# Binding an acidic helix and its greasy flank with a nanobody

This site asks a binder to deal with two kinds of chemistry at once. Glutamates, which are costly to take out of water, sit beside leucines and a phenylalanine, and a neighboring loop offers bare backbone. The target is a metagenomic DNA-binding protein containing a helix-turn-helix domain, and the sequence may cover just one domain.

Target: MTDEVKITRQRGGNHHPLSVRLFILEHLESVGEDYIASMHRAFKDALDRVALEKGRRRRYHKPRYHSFEVKVNMLAREGLVEFTGREEESDRHQFDNWPVKPLRRYYRLK

Starting nanobody: QVQLVESGGGLVQAGGSLRLSCAASGSFLGVISIGWYRQAPGKQRELVAAIYYNGNIRYADSVKGRFTLSRDNAKNTVYLQMNSLKPEDTAVYYCNVRYSGEYWGQGTQVTVSS

Here is the predicted structure of the unmutated complex.
């Protein structure tokens, strides 16, 4: 049995070749758990890899951390991902004189 | 545009083997994941096997050790080798590709008789 799925050309406002939502879900499925900054870095690296593989002269526009964080929070509100309860202090302060290190909060598929 | 053409399904006796193929009309470059899902009558569609953008491969527990996912990038084809088939493996098997969107084939029927 053979079938073809016809798809339209690129759409959406940001011209991204990768869905942030789908990436977060698939990434967590593949690695088990991760924290937002790590997932954001992985997504940006994946975008650069796609650009290179397609021979593009320009890199794709990358979402800022906050925009990416909003997507994770939306998936959590939808019940698709959850905070695991695991927290870690990051390896560095934002500034040397800052009194508190940022926390890494780990998420997984629910 | 990505078009997915599935093949290799059919009727087989328990203990037998089948090899499913999913050929893409375009490149698999930039995919988030490629894999196979299945759906038996009256049941939800479930993951069988997938390979992810980072190289990780995942199998459903019910098929571990019996099914093997592989890909041939030169042919833009992914394969599911199904060994030691059981009647419980009877389902429509769907190829799935995810990147900017999600794409499905139409499915190929696998029927395992006891």
């Amino acid at each position: 049995m053979t079938d073809e799925v016809k798809i339209t050309r690129q759409r959406g406002g940001n011209h991204h070749p990768l869905s942030v939502r789908l990436f977060i879900l698939e990434h967590l499925e593949s690695v088990g758990e991760d924290y937002i900054a790590s997932m954001h870095r992985a997504f940006k690296d994946a975008l650069d890899r796609v650009a290179l593989e397609k021979g593009r002269r320009r890199r794709y526009h990358k979402p800022r951390y906050h925009s990416f964080e909003v997507k994770v929070n939306m998936l959590a509100r939808e019940g698709l991902v959850e905070f695991t309860g695991r927290e870690e202090e990051s390896d560095r302060h934002q500034f040397d004189n800052w009194p508190v290190k940022p926390l890494r909060r780990y998420y997984r598929l629910k | 545009q990505v078009q997915l053409v599935e093949s290799g399904g059919g009727l087989v006796q328990a203990g037998g083997s089948l090899r499913l193929s999913c050929a893409a009309s375009g490149s698999f470059l930039g995919v988030i994941s490629i894999g196979w899902y299945r759906q038996a009558p009256g049941k939800q569609r479930e993951l069988v096997a997938a390979i992810y953008y980072n190289g990780n491969i995942r199998y459903a527990d019910s098929v571990k050790g019996r099914f093997t996912l592989s890909r041939d990038n030169a042919k833009n084809t992914v394969y599911l080798q199904m060994n030691s088939l059981k009647p419980e493996d009877t389902a429509v098997y769907y190829c799935n590709v995810r990147y900017s969107g999600e794409y499905w084939g139409q499915g190929t029927q696998v029927t395992v008789s006891s």

All structures and binding effects here come from computation, not measurement. Numbering runs sequentially along each chain and follows no antibody scheme.

At the outset, the binder's S33 and R98 meet target E26, while its I32 lies against the nonpolar patch alongside. CDR2 follows the target helix from F23 to S30, and CDR3 pairs with the backbone of target P17 and S19. Each mutant is made from, and compared with, the template, meaning the best design so far.

## Around target E26 and E29

Should the binder carry S33I, its predicted affinity for the target falls sharply. This CDR1 serine hydrogen-bonds to target E26, and the isoleucine mutant has no reliable modelled pose. A bulkier, nonpolar side chain probably crowds the carboxylate while depriving it of a partner.

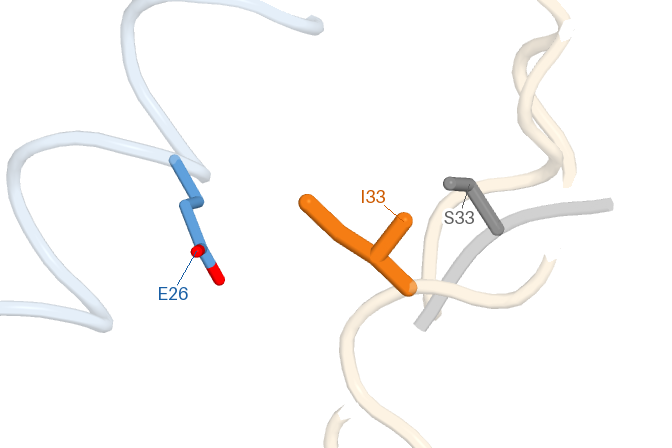
Binder S33I beside target E26, with the old side chain gray, the new one orange and the target blue. These views use one predicted model apiece and draw its polar contacts as dashes; the text follows the consensus of the predictions, so the two can differ.

Adding I32G + R98N to the binder should make binding weaker. In the template, I32 of CDR1 rests against target L18, L22, F23 and E26, and R98 of CDR3 forms a salt bridge with E26. Glycine gives up the nonpolar bulk and asparagine the charge. The mutant cannot be placed with confidence, and either loss could be responsible.

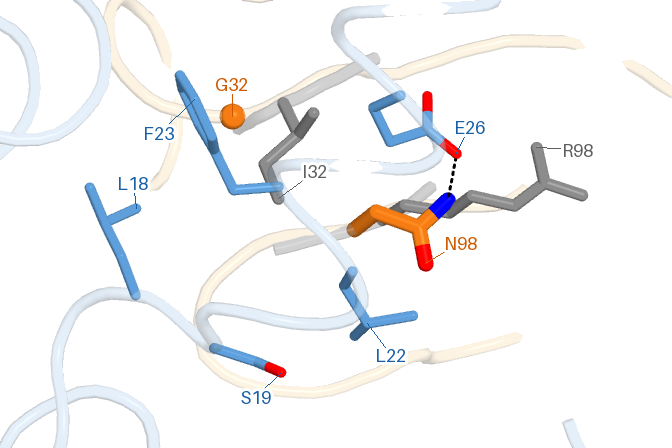
Binder I32G + R98N with target L18, S19, L22, F23 and E26.

There is reason to expect that Y52F makes binding to the target weaker. The CDR2 tyrosine lies across target E26, E29 and S30 and hydrogen-bonds to E29. Phenylalanine lacks only the hydroxyl, which suggests that a polar tip suits this surface, although no dependable pose shows what happens without it.

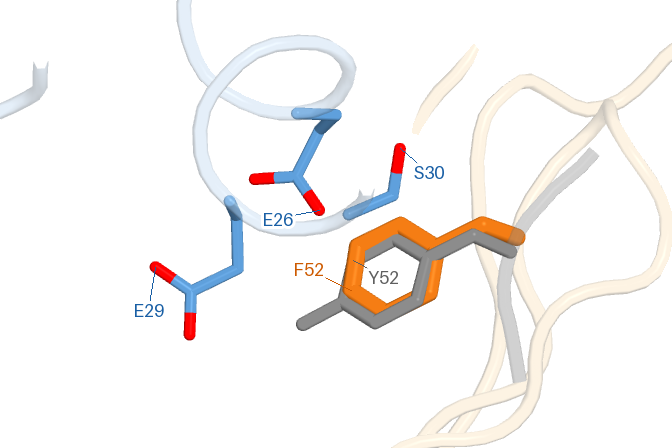
Binder Y52F with target E26, E29 and S30.

Under Y52F + R98Y, predicted binding is far worse, and the binder's placement is uncertain. Besides removing the hydroxyl at position 52, this mutant replaces the arginine that pairs with target E26 by a neutral ring. The drop exceeds that of Y52F alone, plausibly because the salt bridge goes too.

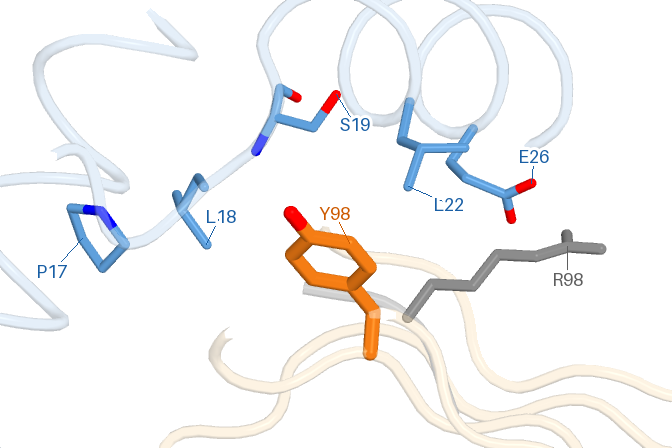
Binder R98Y, overlaid on the template's pose, with target P17, L18, S19, L22 and E26.

In the R58K + S100D mutant, the modelled interaction is greatly strengthened. In CDR2, K58 keeps the arginine's packing and salt bridge with target E29 and adds a hydrogen bond to its backbone. In CDR3, S100 has a main-chain hydrogen bond to target P17, whereas D100 only grazes P17, L18 and S19. These contacts do not clearly explain so large a gain, and neither mutation can claim it alone. Both enter the template.

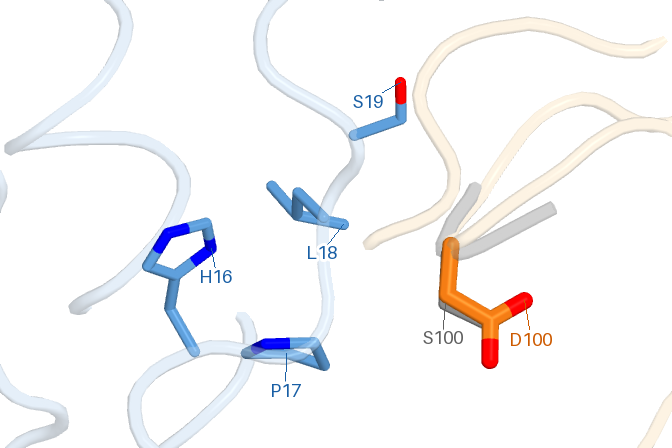
Binder S100D with target H16, P17, L18 and S19.

Should the binder carry S33Y + R98Y, its affinity is expected to drop steeply. The template's S33 hydrogen-bonds to target E26, while R98 forms a salt bridge with the same glutamate and leans on L22. No convincing pose emerges for the mutant. Two large neutral rings probably fit poorly around this carboxylate, though their separate costs are unknown.

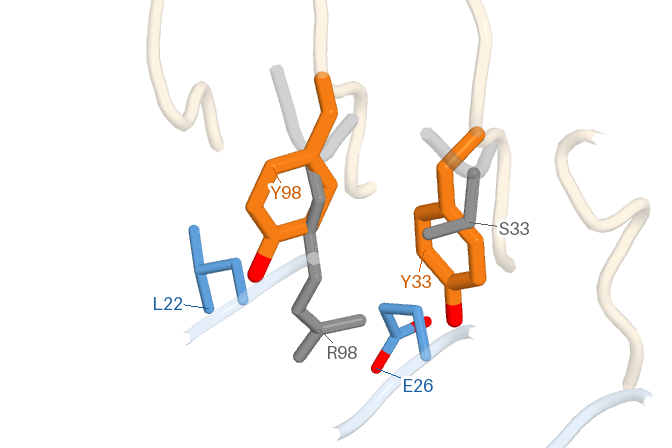
Binder S33Y + R98Y, overlaid on the template's pose, with target L22 and E26.

## CDR2 along the helix

Adding Y52N + Y53F should weaken binding. Binder N52 still touches target E26 and hydrogen-bonds to S30, but lacks the tyrosine's packing against E29. F53 keeps target F23 and reaches E26, giving up the packing and hydrogen bond with H27. The binder's N54 and N56 also lose their bonds to S30, and R98 its packing against E26. New contacts, from binder I32 to target S19 and from K58 to E26, apparently do not compensate.

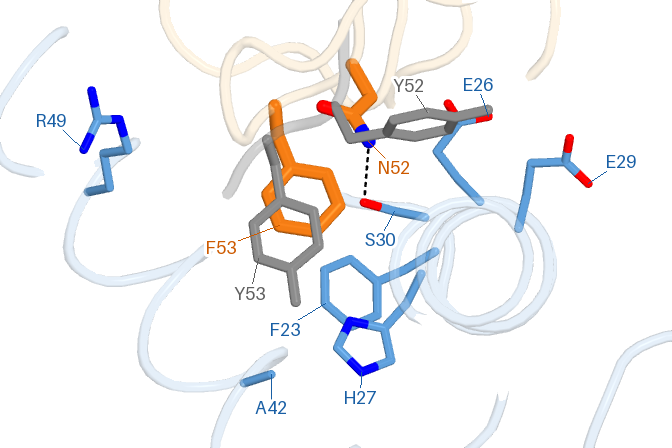
Binder Y52N + Y53F with target residues including F23, E26, H27, E29 and S30.

There is reason to expect weaker binding from Y52D. Aspartate trades the ring's broad contact with target E26, E29 and S30 for a hydrogen bond to S30. The binder shifts, its N54 and N56 let go of S30, and K58 no longer lies against E29. Lost ring surface is a likely cause, perhaps compounded by placing an acid near glutamates.

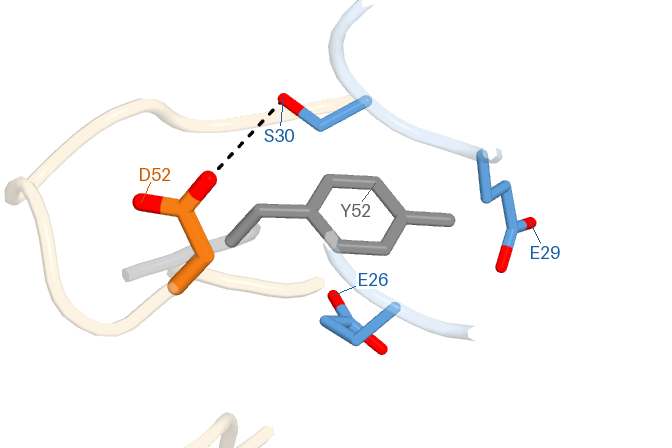
Binder Y52D with target E26, E29 and S30.

## The nonpolar patch and adjoining loop

Under I32N, computed binding is much worse. Isoleucine nestles among target L18, L22, F23 and E26, whereas asparagine makes no lasting contact. The binder moves, losing the salt bridge from K58 to target E29 and the backbone bond from Y99 to S19. Its Y52 and R98 pick up E29, and L29 reaches K54. A polar amide seems a poor cover for this largely hydrocarbon patch.

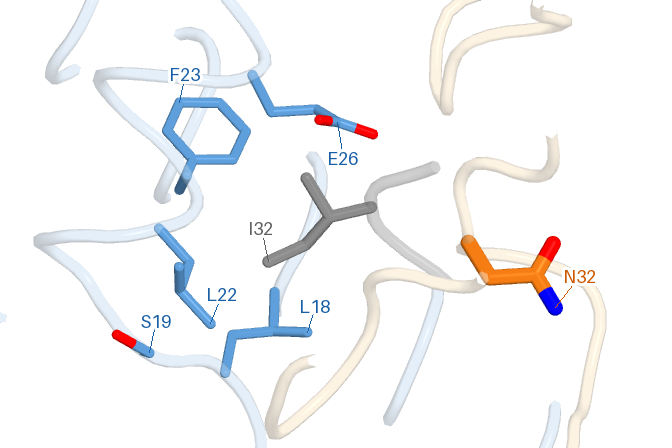
Binder I32N with target L18, S19, L22, F23 and E26.

In the Y99M mutant, the interaction is predicted to be stronger. This CDR3 position keeps its main-chain hydrogen bond with target S19, while the tyrosine's packing against P17 and L18 disappears and the pose shifts. A flexible side chain may let the loop settle more comfortably, but the contacts themselves do not explain the gain. Y99M joins the template.

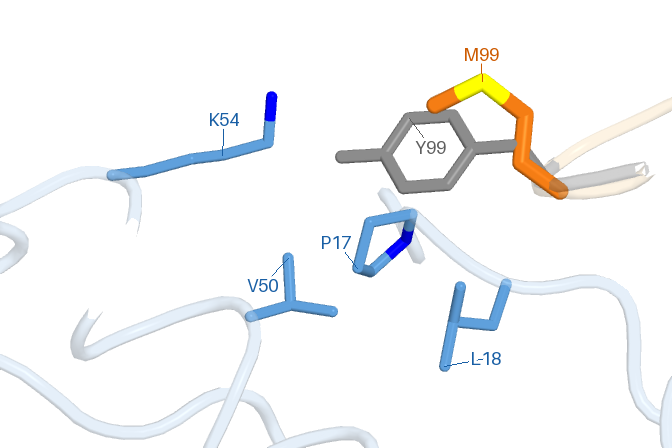
Binder Y99M with target P17, L18, V50 and K54.

Should the binder carry I32L + Y53R, its computed affinity falls a long way, and no trustworthy pose remains. Both original residues touch target F23, with I32 also covering L18 and L22, and Y53 hydrogen-bonding to H27. Leucine changes the branching at one position, and arginine puts a flexible cation in place of a ring at the other. Either could spoil the fit around F23.

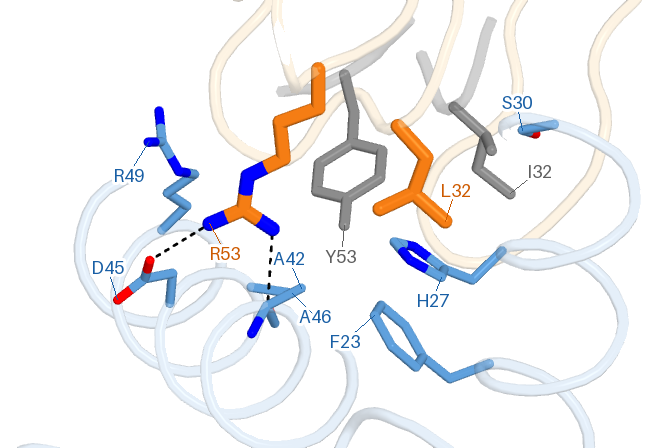
Binder I32L + Y53R with target F23, H27, S30, A42, D45, A46 and R49.

## The salt bridges and the rim

Adding K58D + R98H should make binding far weaker. The template's K58 pairs with target E29 and its R98 with E26. Aspartate reverses the first charge, and histidine is shorter than arginine and mostly neutral. The mutant has no well-defined pose, but losing both salt bridges is a reasonable explanation.

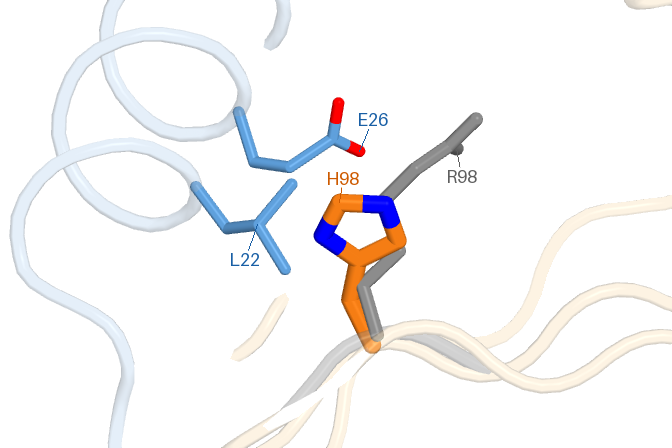
Binder R98H, overlaid on the template's pose, with target L22 and E26.

There is reason to expect that L29A makes binding neither stronger nor weaker. Leucine at this CDR1 position touches target E53, and so does alanine, so the rest of the leucine side chain appears to contribute little. The template keeps L29.

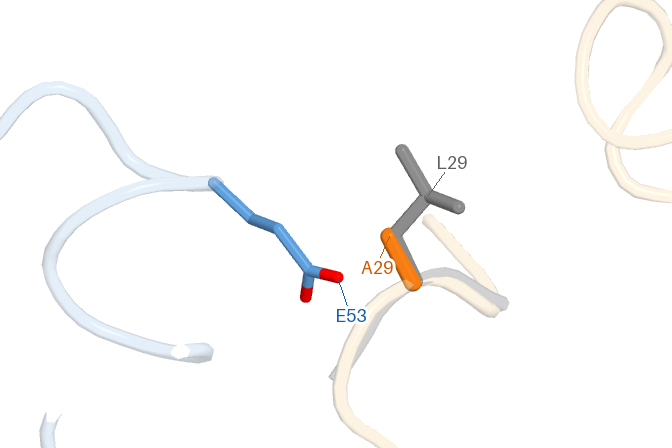
Binder L29A with target E53.

Under L29A + M99R, predicted binding is essentially unaffected. The pose shifts, yet binder A29 still meets target E53 and R99 retains the main-chain bond to S19. A contact made through the backbone can plausibly tolerate either of these long, flexible side chains. Neither mutation is carried forward.

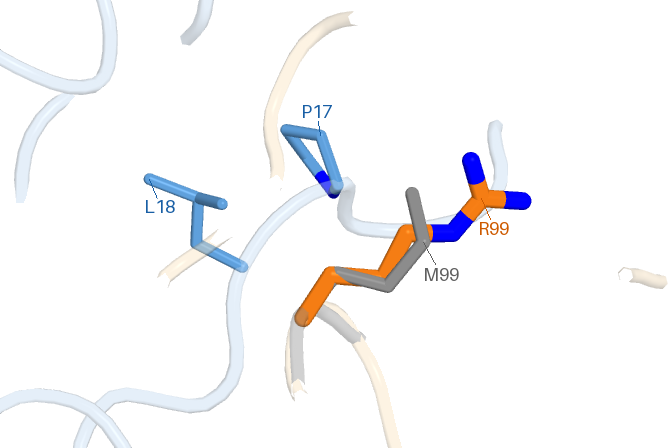
Binder M99R with target P17 and L18.

In the N56R + R98K mutant, the computed interaction is strengthened. In CDR2, R56 exchanges the asparagine's hydrogen bond to the target S30 backbone for packing against S30 and V31. K98 preserves the arginine's contact with target L22 and its salt bridge with E26. The longer reach at position 56 may help, as may the fit of lysine, but the two are not tested apart. Both pass into the template.

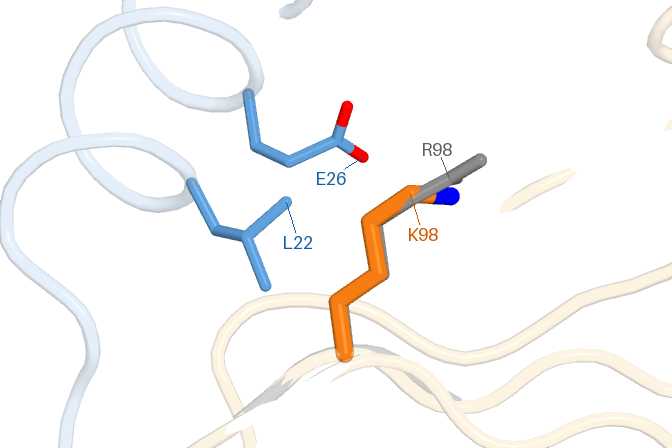
Binder R98K with target L22 and E26.

Should the binder carry K58R, its affinity is predicted to hold about steady. Both residues form a salt bridge with target E29. In this template lysine also lies against the glutamate, while arginine instead hydrogen-bonds to its backbone. Either cation seems adequate, which cautions against crediting the earlier R58K + S100D gain to lysine alone. K58 stays.

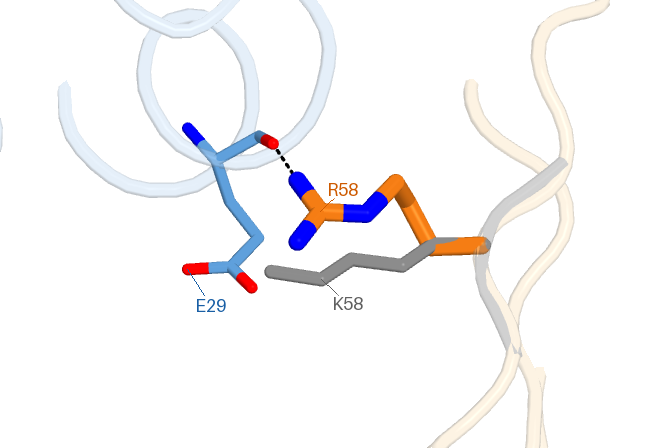
Binder K58R with target E29, the template overlaid on the mutant's pose.

## The CDR2 tyrosines

Adding Y52L to the binder should make binding much weaker. Tyrosine spans target E26, E29 and S30, but leucine reaches only S30, and binder R56 loses its own contact there. Taken with the phenylalanine, asparagine and aspartate mutants, this suggests that the position needs both a broad ring and a polar tip. The hydroxyl's exact role is unclear, since the template's Y52 no longer hydrogen-bonds to E29.

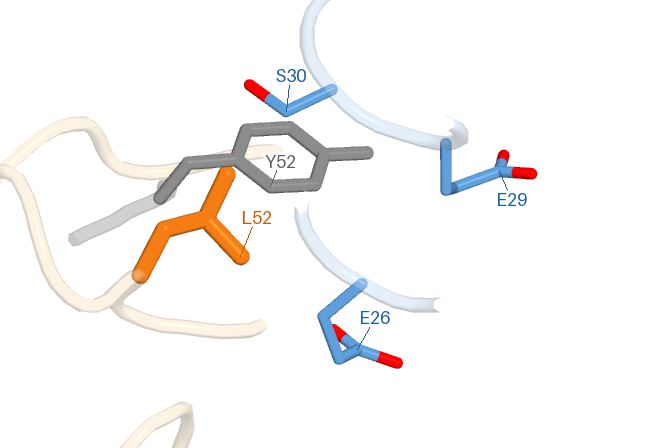
Binder Y52L with target E26, E29 and S30.

There is reason to expect that Y53D weakens binding severely. The tyrosine rests against target F23 and H27 and hydrogen-bonds to the histidine, while the mutant cannot be positioned reliably. Aspartate is probably too short and too polar to cover those rings, and it brings negative charge toward an already acidic helix.

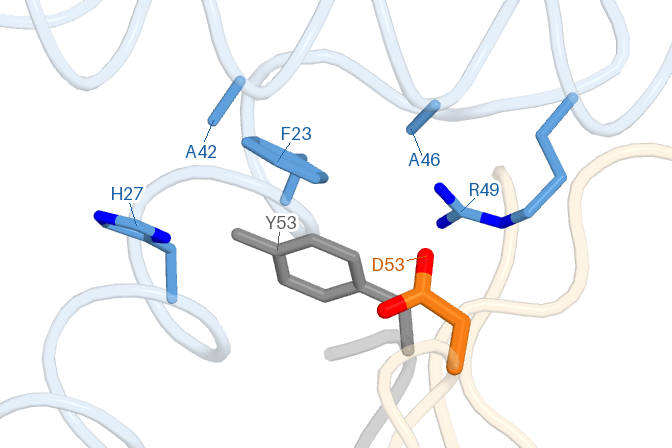
Binder Y53D, overlaid on the template's pose, with target F23, H27, A42, A46 and R49.

## The whole interface

The best design carries N56R + R58K + R98K + Y99M + S100D. It is predicted to bind far better than the starting nanobody, and its interface is modelled with confidence.

Final nanobody: QVQLVESGGGLVQAGGSLRLSCAASGSFLGVISIGWYRQAPGKQRELVAAIYYNGRIKYADSVKGRFTLSRDNAKNTVYLQMNSLKPEDTAVYYCNVKMDGEYWGQGTQVTVSS

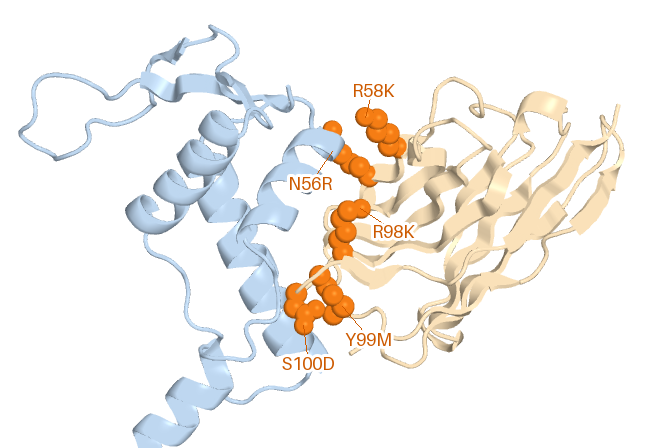
The final complex, with the target pale blue, the binder pale orange and side chains that differ from the start as orange spheres.

The predictions favor a binder that covers the nonpolar patch and supplies partners for the glutamates beside it. That means isoleucine at binder position 32 against target L18, L22 and F23, and a small hydrogen-bonding serine at 33 for E26. Positions 98 and 58 call for lysine or arginine to pair with target E26 and E29, respectively. Tyrosine is preferred at both 52 and 53, lying along the helix from target F23 to S30.

Around this core, binder N54 and R56 engage target S30, and M99 and D100 pair their backbones with target S19 and P17. Positions 29 and 99 appear to offer room for variation, accepting alanine and arginine respectively. The predictions argue against bulk at 33, a polar residue at 32, replacing either CDR2 tyrosine, removing the positive charges that face the glutamates, or setting an acid against the acidic helix.